# Editing a nanobody against a Streptomyces sortase

The target is a Streptomyces protein of the LPXTG-site transpeptidase (sortase) family, possibly a single domain of it.

Target sequence: MSLRHLDRLRPGDRLVLATREATYTYVVDQVLPRTSARDGGVLKPVPRSDVRAGYGYRTAGYYLTLTTCTPAYTSTYRLVVWGKLRSTTPR

Its site combines strands rich in aromatic and aliphatic residues, including Y24, Y62 and L85, with loops that carry P45 and the charged pair R20 and E21.

The binder is a 117-residue nanobody that starts as: DVQLVESGGGVVQPGGSLRLSCVASGYPVRYLPFGWYRQAPGKEREKVAHILLLGQTLYADSAKGRFTISRDESKNTVYLQMNSLRPEDTAAYYCRAFNVILGVEYWGQGTLVTVSS

Structure prediction before any mutation:
Amino acid sequence: MSLRHLDRLRPGDRLVLATREATYTYVVDQVLPRTSARDGGVLKPVPRSDVRAGYGYRTAGYYLTLTTCTPAYTSTYRLVVWGKLRSTTPR
Amino acid sequence: DVQLVESGGGVVQPGGSLRLSCVASGYPVRYLPFGWYRQAPGKEREKVAHILLLGQTLYADSAKGRFTISRDESKNTVYLQMNSLRPEDTAAYYCRAFNVILGVEYWGQGTLVTVSS
């Protein structure tokens, strides 16, 4: 999966991580278009924004967190995309 | 950082059983795919069994029906139950964990299994 276009991901999009042993398919579940670069809650194992109410999760699960700066090359804000693990497929 | 320690190896007769343990520290085993590998002297290391994030298990043809991989989250341990052991199962057995997100693998130091007639 190329991450150059993180801002184009939408709920329902598939994110595929291929390893030697298996392919892991995540599905985008939430997109947080903009939060503080200091919002550490978005990166926790059960991710939840400390800044933006209603974004994140309250239950244990298999999450993938993707982030990038917004605007690009700044440290002010970040875009966050969360995926949930849908399946594993042996190779 | 994740550290893995194998134990449970030893010398058994053909047809015997052993249970290998891989105790993990630094990360919960539920969040890592694990595998057991083995290497006999003079041979390449080969896959024996894997357990994936959602609990699916995979076995090499030589292990199917005889070996079982499992997790015990309460002890943060991955097991390999080996039944109906054969002399060709003699090898050093290694536990491997993999962090899918980071692309990092972790290995134990191994435990020796000897099956002698």
């Amino acid at each position: 999966m190329s991450l150059r276009h993180l801002d184009r991901l939408r709920p329902g999009d598939r994110l595929v991580l291929a390893t030697r042993e298996a392919t892991y398919t995540y599905v985008v579940d939430q997109v947080l278009p903009r939060t503080s670069a200091r919002d550490g809650g978005v990166l926790k194992p059960v991710p939840r924004s400390d800044v933006r109410a209603g974004y994140g999760y309250r239950t244990a699960g298999y999450y993938l967190t993707l982030t990038t700066c917004t605007p690009a090359y700044t440290s002010t804000y970040r875009l966050v995309v969360w995926g949930k693990l849908r399946s594993t497929t042996p190779r | 950082d994740v550290q893995l320690v194998e134990s449970g190896g030893g010398v058994v007769q053909p047809g015997g059983s052993l249970r290998l343990s891989c105790v993990a520290s630094g990360y919960p085993v539920r969040y890592l795919p694990f595998g057991w590998y083995r290497q006999a002297p003079g041979k390449e290391r080969e896959k024996v069994a894997h357990i994936l994030l959602l609990g699916q298990t995979l076995y090499a043809d030589s292990a199917k029906g005889r070996f079982t991989i499992s997790r015990d989250e309460s002890k943060n341990t991955v097991y390999l139950q080996m039944n109906s052991l054969r002399p060709e199962d003699t090898a050093a057995y290694y536990c491997r964990a993999f962090n899918v997100i980071l692309g990092v693998e972790y290995w134990g130091q191994g435990t020796l299994v000897t099956v002698s007639s």

Numbering is sequential along each chain, and residues belong to the binder unless marked as the target's. Every structure and every verdict on binding comes from computation, with nothing measured. Each candidate is built on the current lead, the best design so far, and compared with it.

## 1. L52→K + Q56→T

In CDR2, L52 rests against target A22 and T88, and Q56 against target P90. With these edits, predicted binding goes down sharply. The candidate cannot be placed reliably on the target, so its contacts are unknown. Burying a lysine charge may be costly, though the two edits cannot be separated.

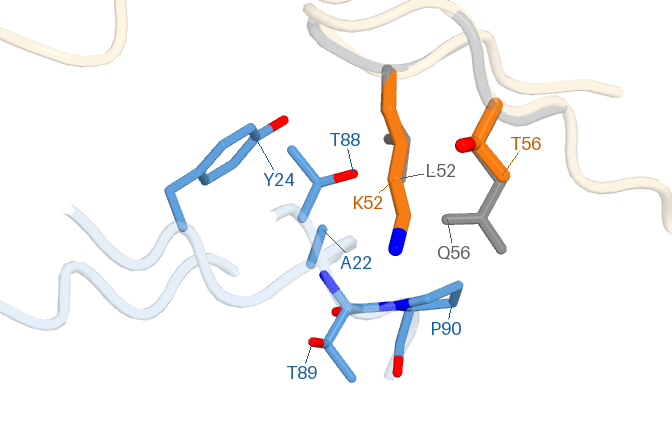
L52→K + Q56→T laid onto the earlier pose near target A22, T88 and P90, with old side chains gray, new ones orange and target residues blue. These views use one predicted model apiece and draw its polar contacts as dashes; some don't hold up in repeat predictions, and the text doesn't count them.

## 2. L54→T + E105→D

L54 in CDR2 lies across target Y62, L85, S87 and T88, while E105 in CDR3 has no stable partner. Binding-wise, this candidate is predicted to be impaired, and no dependable pose emerges. Threonine may cover the patch less well than the longer, nonpolar leucine.

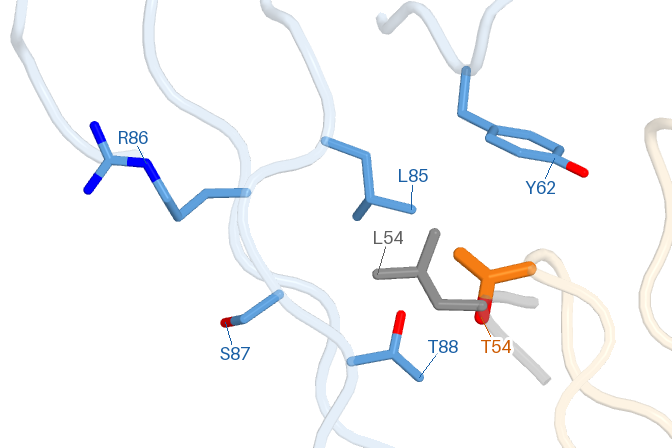
L54→T beside target Y62, L85, S87 and T88.

## 3. Y31→M + L53→I + L54→W

Y31 in CDR1, L53 and L54 all meet target Y62. L53 also hydrogen-bonds to it through the backbone and touches target Y24 and L85. Relative to the current lead, the candidate is expected to bind far worse. Its placement is uncertain, perhaps because reshaping three neighbors spoils their fit around one ring.

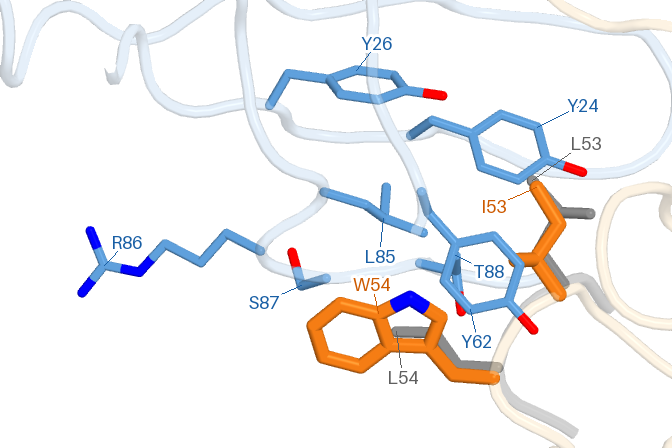
L53→I + L54→W near target Y24, Y62 and L85.

## 4. L54→G + F98→L

L54 covers the patch around target Y62 and L85, and F98 in CDR3 touches target T19. Predicted binding goes up, and this becomes the current lead.

L98 still meets target T19, while G54 only grazes target Y62. L53 loses its hydrogen bond and its contact with target L85, but P28 reaches target P45 and R71 hydrogen-bonds to target Y62. A better fit at position 98 may outweigh the CDR2 losses, although neither edit is tested alone here.

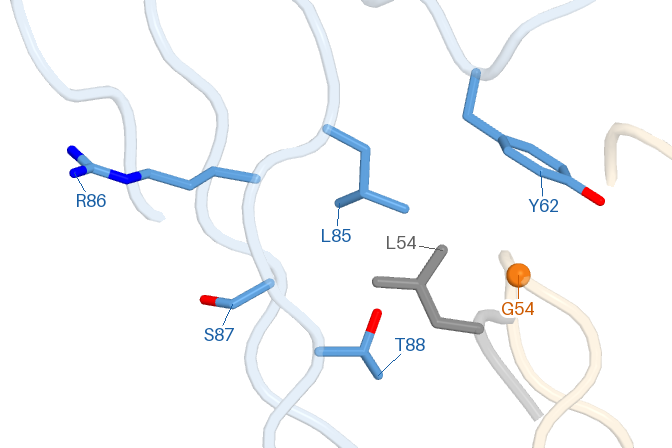
L54→G beside target Y62, L85, S87 and T88.

## 5. L52→D + V100→M

L52 now touches target E21, A22 and T88, and V100 in CDR3 touches target T19 and Y24. Modelled binding is severely impaired, with no trustworthy pose. Aspartate would bring a negative charge close to target E21, so repulsion is a plausible contributor.

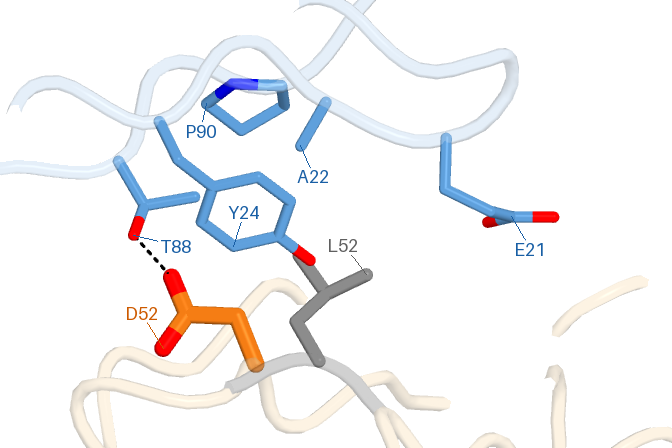
L52→D near target E21, A22 and T88.

## 6. P33→A + G54→L

P33 in CDR1 brushes target E21 and Y24, and G54 brushes target Y62. This candidate is predicted to bind better than the current lead and replaces it.

A33 lightly touches target Y24. The restored L54 regains its patch, L53 recovers target L85, and the R30 and L53 backbones again hydrogen-bond to target Y62. The P28 and R71 contacts disappear. Refilling the nonpolar patch probably helps, though alanine may contribute too.

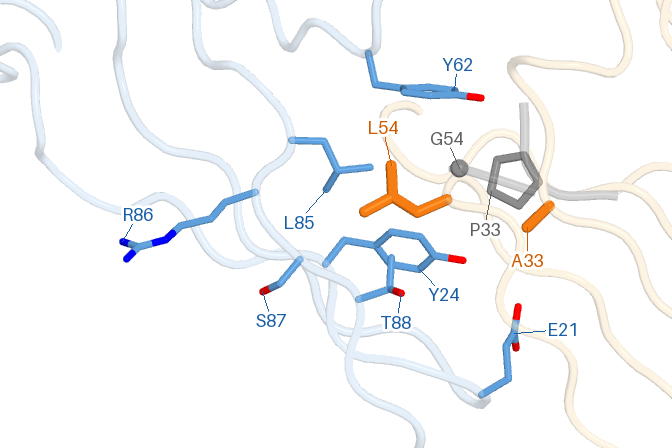
P33→A + G54→L near target E21, Y24, Y62 and L85.

## 7. R30→S + L54→N

R30 in CDR1 makes a backbone hydrogen bond to target Y62, which L54 also contacts. Computed binding falls steeply, and no reliable complex is found. Polar asparagine may be a poor substitute for leucine against target Y62 and L85.

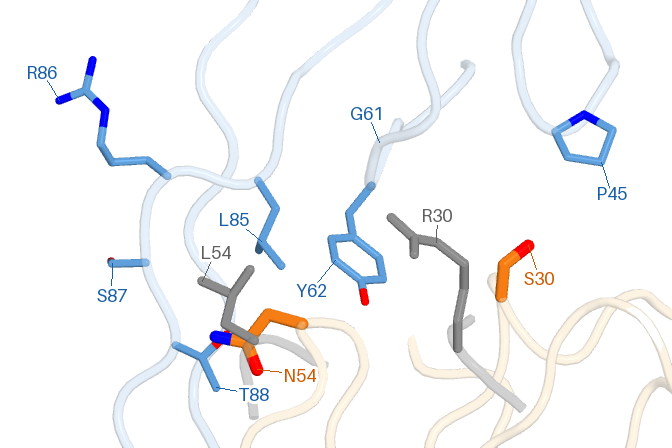
R30→S + L54→N near target P45, Y62 and L85.

## 8. R96→I + V100→A

R96 in CDR3 forms a salt bridge with target E21, close to the like-charged target R20. V100 touches target L17 and Y24. Binding-wise, the prediction is a badly impaired candidate with an unresolved pose. Losing the salt bridge and some nonpolar surface probably outweighs any relief from repulsion.

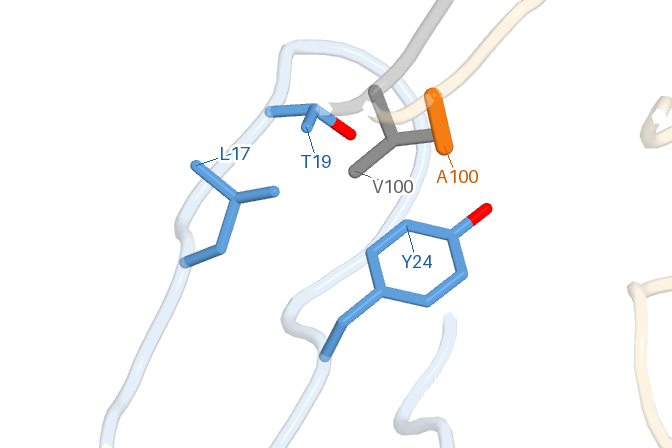
V100→A beside target L17, T19 and Y24.

## 9. H50→K + L54→S

H50 in CDR2 leans on target E21, and L54 fills its patch at target Y62 and L85. Against the current lead, this pair is expected to bind far worse. There is no credible pose to inspect. Lysine could in principle pair with glutamate, but it may fit poorly, or the small, polar serine may cost more than it gains.

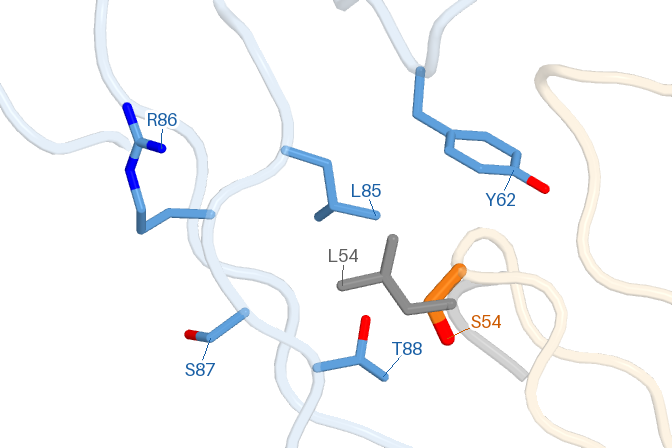
L54→S beside target Y62, L85, S87 and T88.

## 10. R30→W + E105→D

R30 has its backbone bond to target Y62, and in the current lead E105 forms a salt bridge with target R20. Predicted binding goes down.

W30 settles against target P45 and E73 hydrogen-bonds to target Y62, while Y31 loses both of those partners. D105 makes no lasting contact, presumably because it is shorter. Displacing Y31 may be part of the cost.

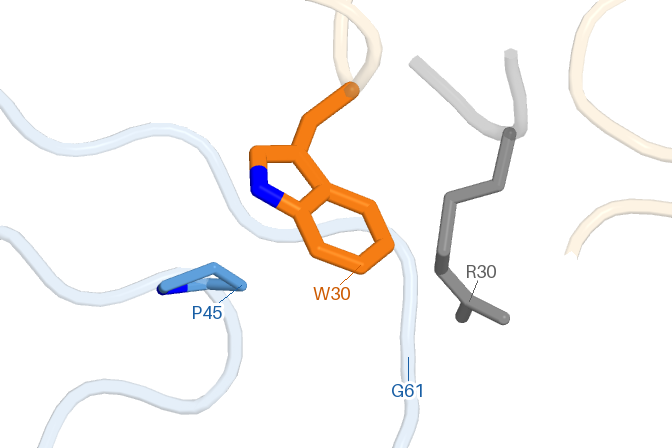
R30→W near target P45 and G61, with the old binder laid onto the new pose.

## 11. V100→I

V100 sits against target L17 and Y24. Modelled binding is essentially unchanged, so the current lead stays. I100 touches target T19, Y24 and Y26, and the E105 salt bridge is lost. The position seems to tolerate a slightly larger branched side chain, and that bridge may be dispensable.

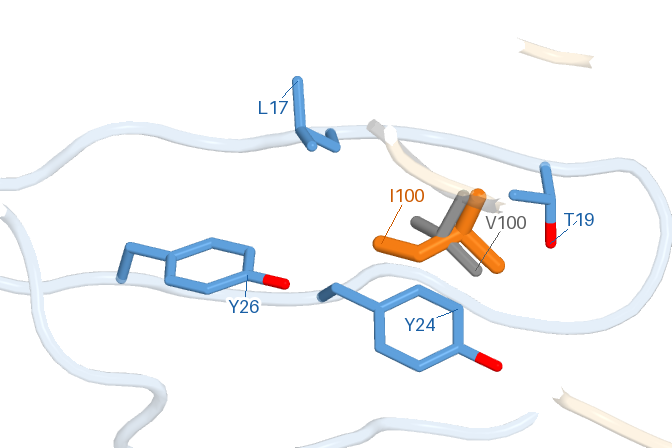
V100→I among target L17, T19, Y24 and Y26.

## 12. Q56→R

Q56 hydrogen-bonds to target T88 and touches target P90. The candidate is predicted to bind better than the current lead, and the edit is carried forward.

R56 keeps only the contact with target P90. L52 gains target Y24, L54 loses target T88, and the R30 and L53 backbone bonds disappear. The gain belongs to this single edit, but the contacts do not readily explain it.

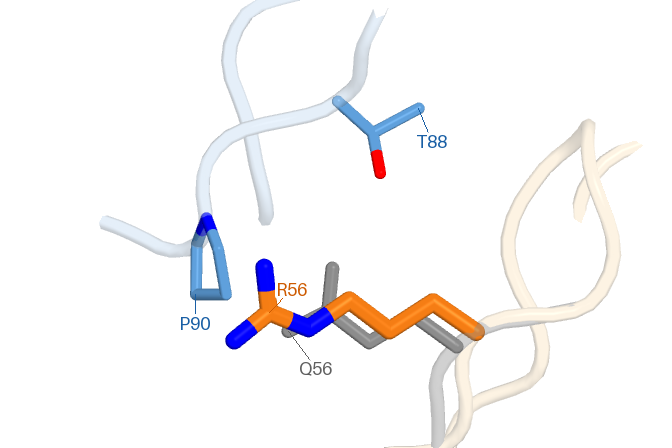
Q56→R beside target T88 and P90.

## 13. R30→I + L54→M + V100→Y

R30 touches target Y62, L54 meets target Y62, L85 and S87, and V100 meets target L17, T19 and Y24. Predicted binding drops sharply, leaving the pose undetermined. Tyrosine may be too bulky at position 100, but any of the three edits could be responsible.

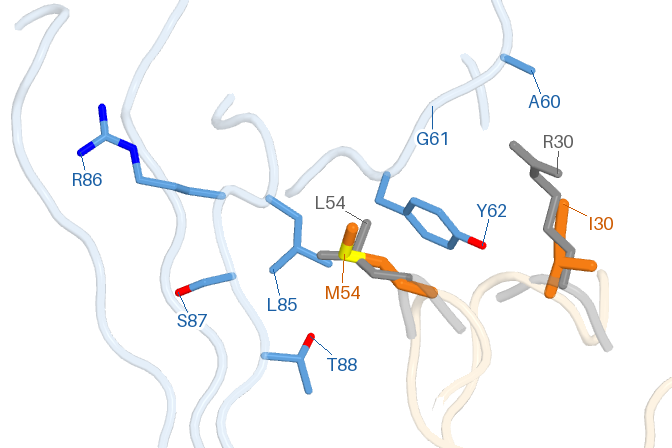
R30→I + L54→M near target G61, Y62 and L85.

## 14. Y27→F

Y27 in CDR1 has no persistent contact with the target. Binding-wise, the candidate is predicted to be about the same, and it is not kept. F27 also finds no partner, which probably explains why removing the hydroxyl matters little.

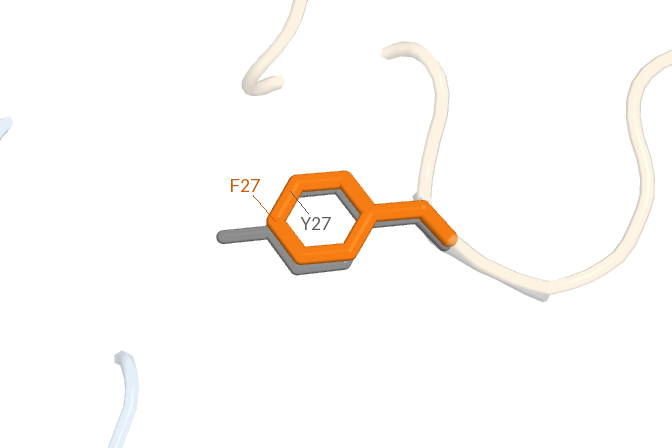
Y27→F, with no target residue close enough to be drawn.

## 15. Y27→F + N99→G + G103→F

Neither Y27 nor the CDR3 residues N99 and G103 steadily engage the target. This candidate is expected to bind better than the current lead and takes its place.

The pose shifts. F103 nestles against target L17, Y26 and L64, F27 and P28 meet target P45, and G99 remains free. Framework Y37 touches target R20, whose backbone hydrogen-bonds with K47. Meanwhile R30 loses target Y62, L52 loses target Y24, and L54 loses target S87. Covering a hydrophobic patch with the new ring is a plausible reason for the gain, perhaps aided by glycine's flexibility, but no edit can take sole credit.

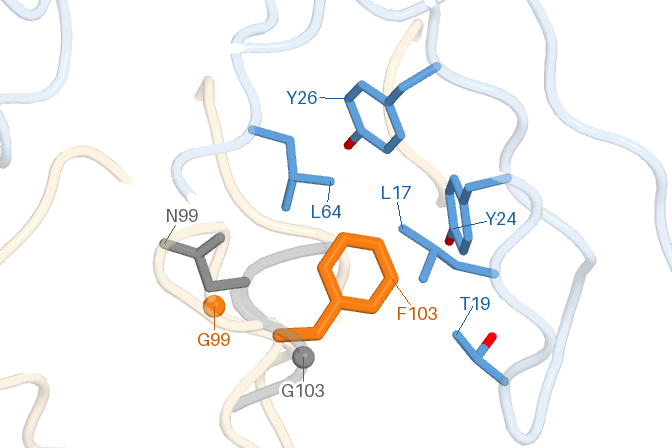
N99→G + G103→F near target L17, Y26 and L64, with the old binder laid onto the new pose.

## 16. R30→L + Y31→I + F103→W

R30 only skims target Y62, Y31 contacts target P45 and Y62, and F103 covers target L17, Y26 and L64. Computed binding goes down steeply, with no convincing placement. Tryptophan may overfill that patch, or isoleucine may fail to replace the Y31 ring.

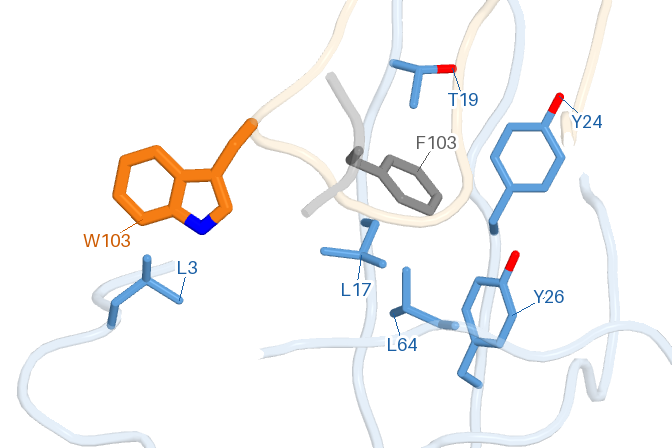
F103→W laid onto the earlier pose near target L17, Y26 and L64.

## 17. L98→F

L98 rests against target T19 and Y24. With the starting phenylalanine restored, predicted binding is strongly impaired.

F98 retains only target Y24. P28 and Y31 lose target P45 and Y37 loses target R20, although R30 regains its backbone bond and L52 reaches target P90. The larger ring probably disturbs how the binder sits, which also suggests that leucine helped in candidate 4.

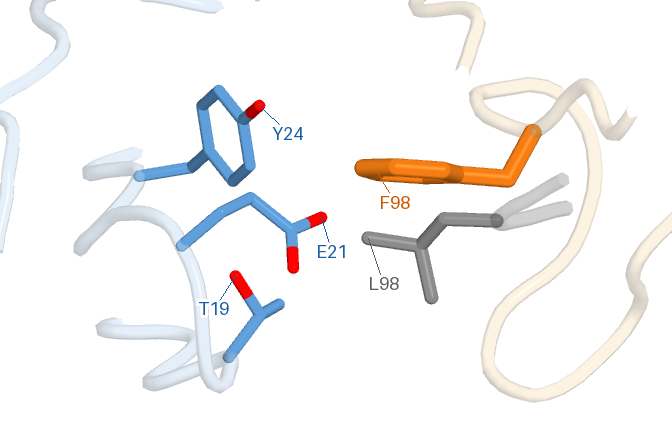
L98→F beside target T19, E21 and Y24.

## 18. P28→D

P28 in CDR1 lies against target P45. Relative to the current lead, the candidate is predicted to bind far worse, and its pose is unreliable. Aspartate puts a charge at a nonpolar contact and removes proline's rigidity, either of which could explain the loss.

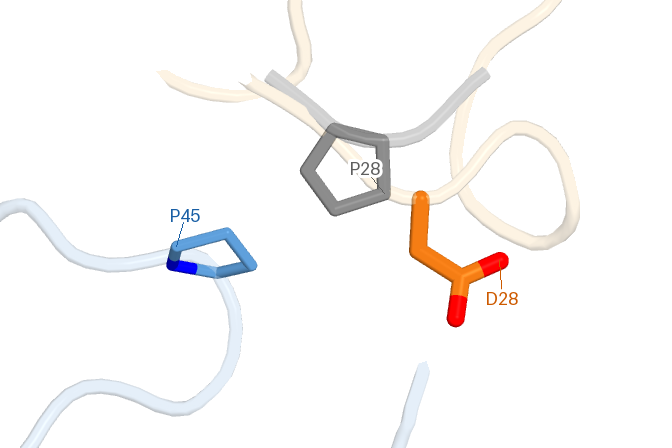
P28→D beside target P45.

## What this target wants from a binder

The best design is candidate 15, predicted to bind far better than the start, with a confidently modelled interface. It carries Y27→F + P33→A + Q56→R + F98→L + N99→G + G103→F.

Final sequence: DVQLVESGGGVVQPGGSLRLSCVASGFPVRYLAFGWYRQAPGKEREKVAHILLLGRTLYADSAKGRFTISRDESKNTVYLQMNSLRPEDTAAYYCRALGVILFVEYWGQGTLVTVSS

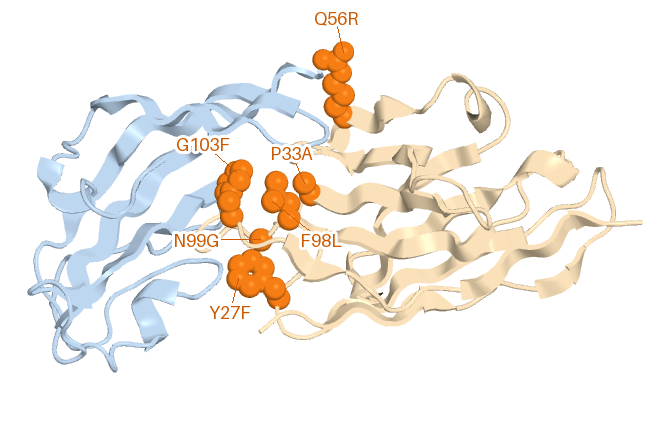
The final complex, with the target pale blue, the binder pale orange and side chains that differ from the start as orange spheres.

The predictions favor broad nonpolar coverage by side chains of the right size. F27, P28 and Y31 gather at target P45, while L53 and L54 cover target Y62 and L85. In CDR3, L98 meets target T19 and Y24, I101 meets target L43, L102 meets target L3 and L66, and F103 covers target L17, Y26 and L64. The V100 and L102 backbones hydrogen-bond to that of target T65. At the charged loop, R96 pairs with target E21 and E105 with target R20.

Single edits give the clearest support to proline at 28, arginine at 56 and leucine at 98, and they allow valine or isoleucine at 100. Combined edits suggest, less firmly, keeping leucine at 52 and 54, tyrosine at 31, arginine at 96 and phenylalanine at 103. The predictions disfavor aspartate at 28 and phenylalanine at 98 and, more tentatively, charge at 52, small polar side chains at 54, and bulkier aromatic replacements at 54, 100 and 103.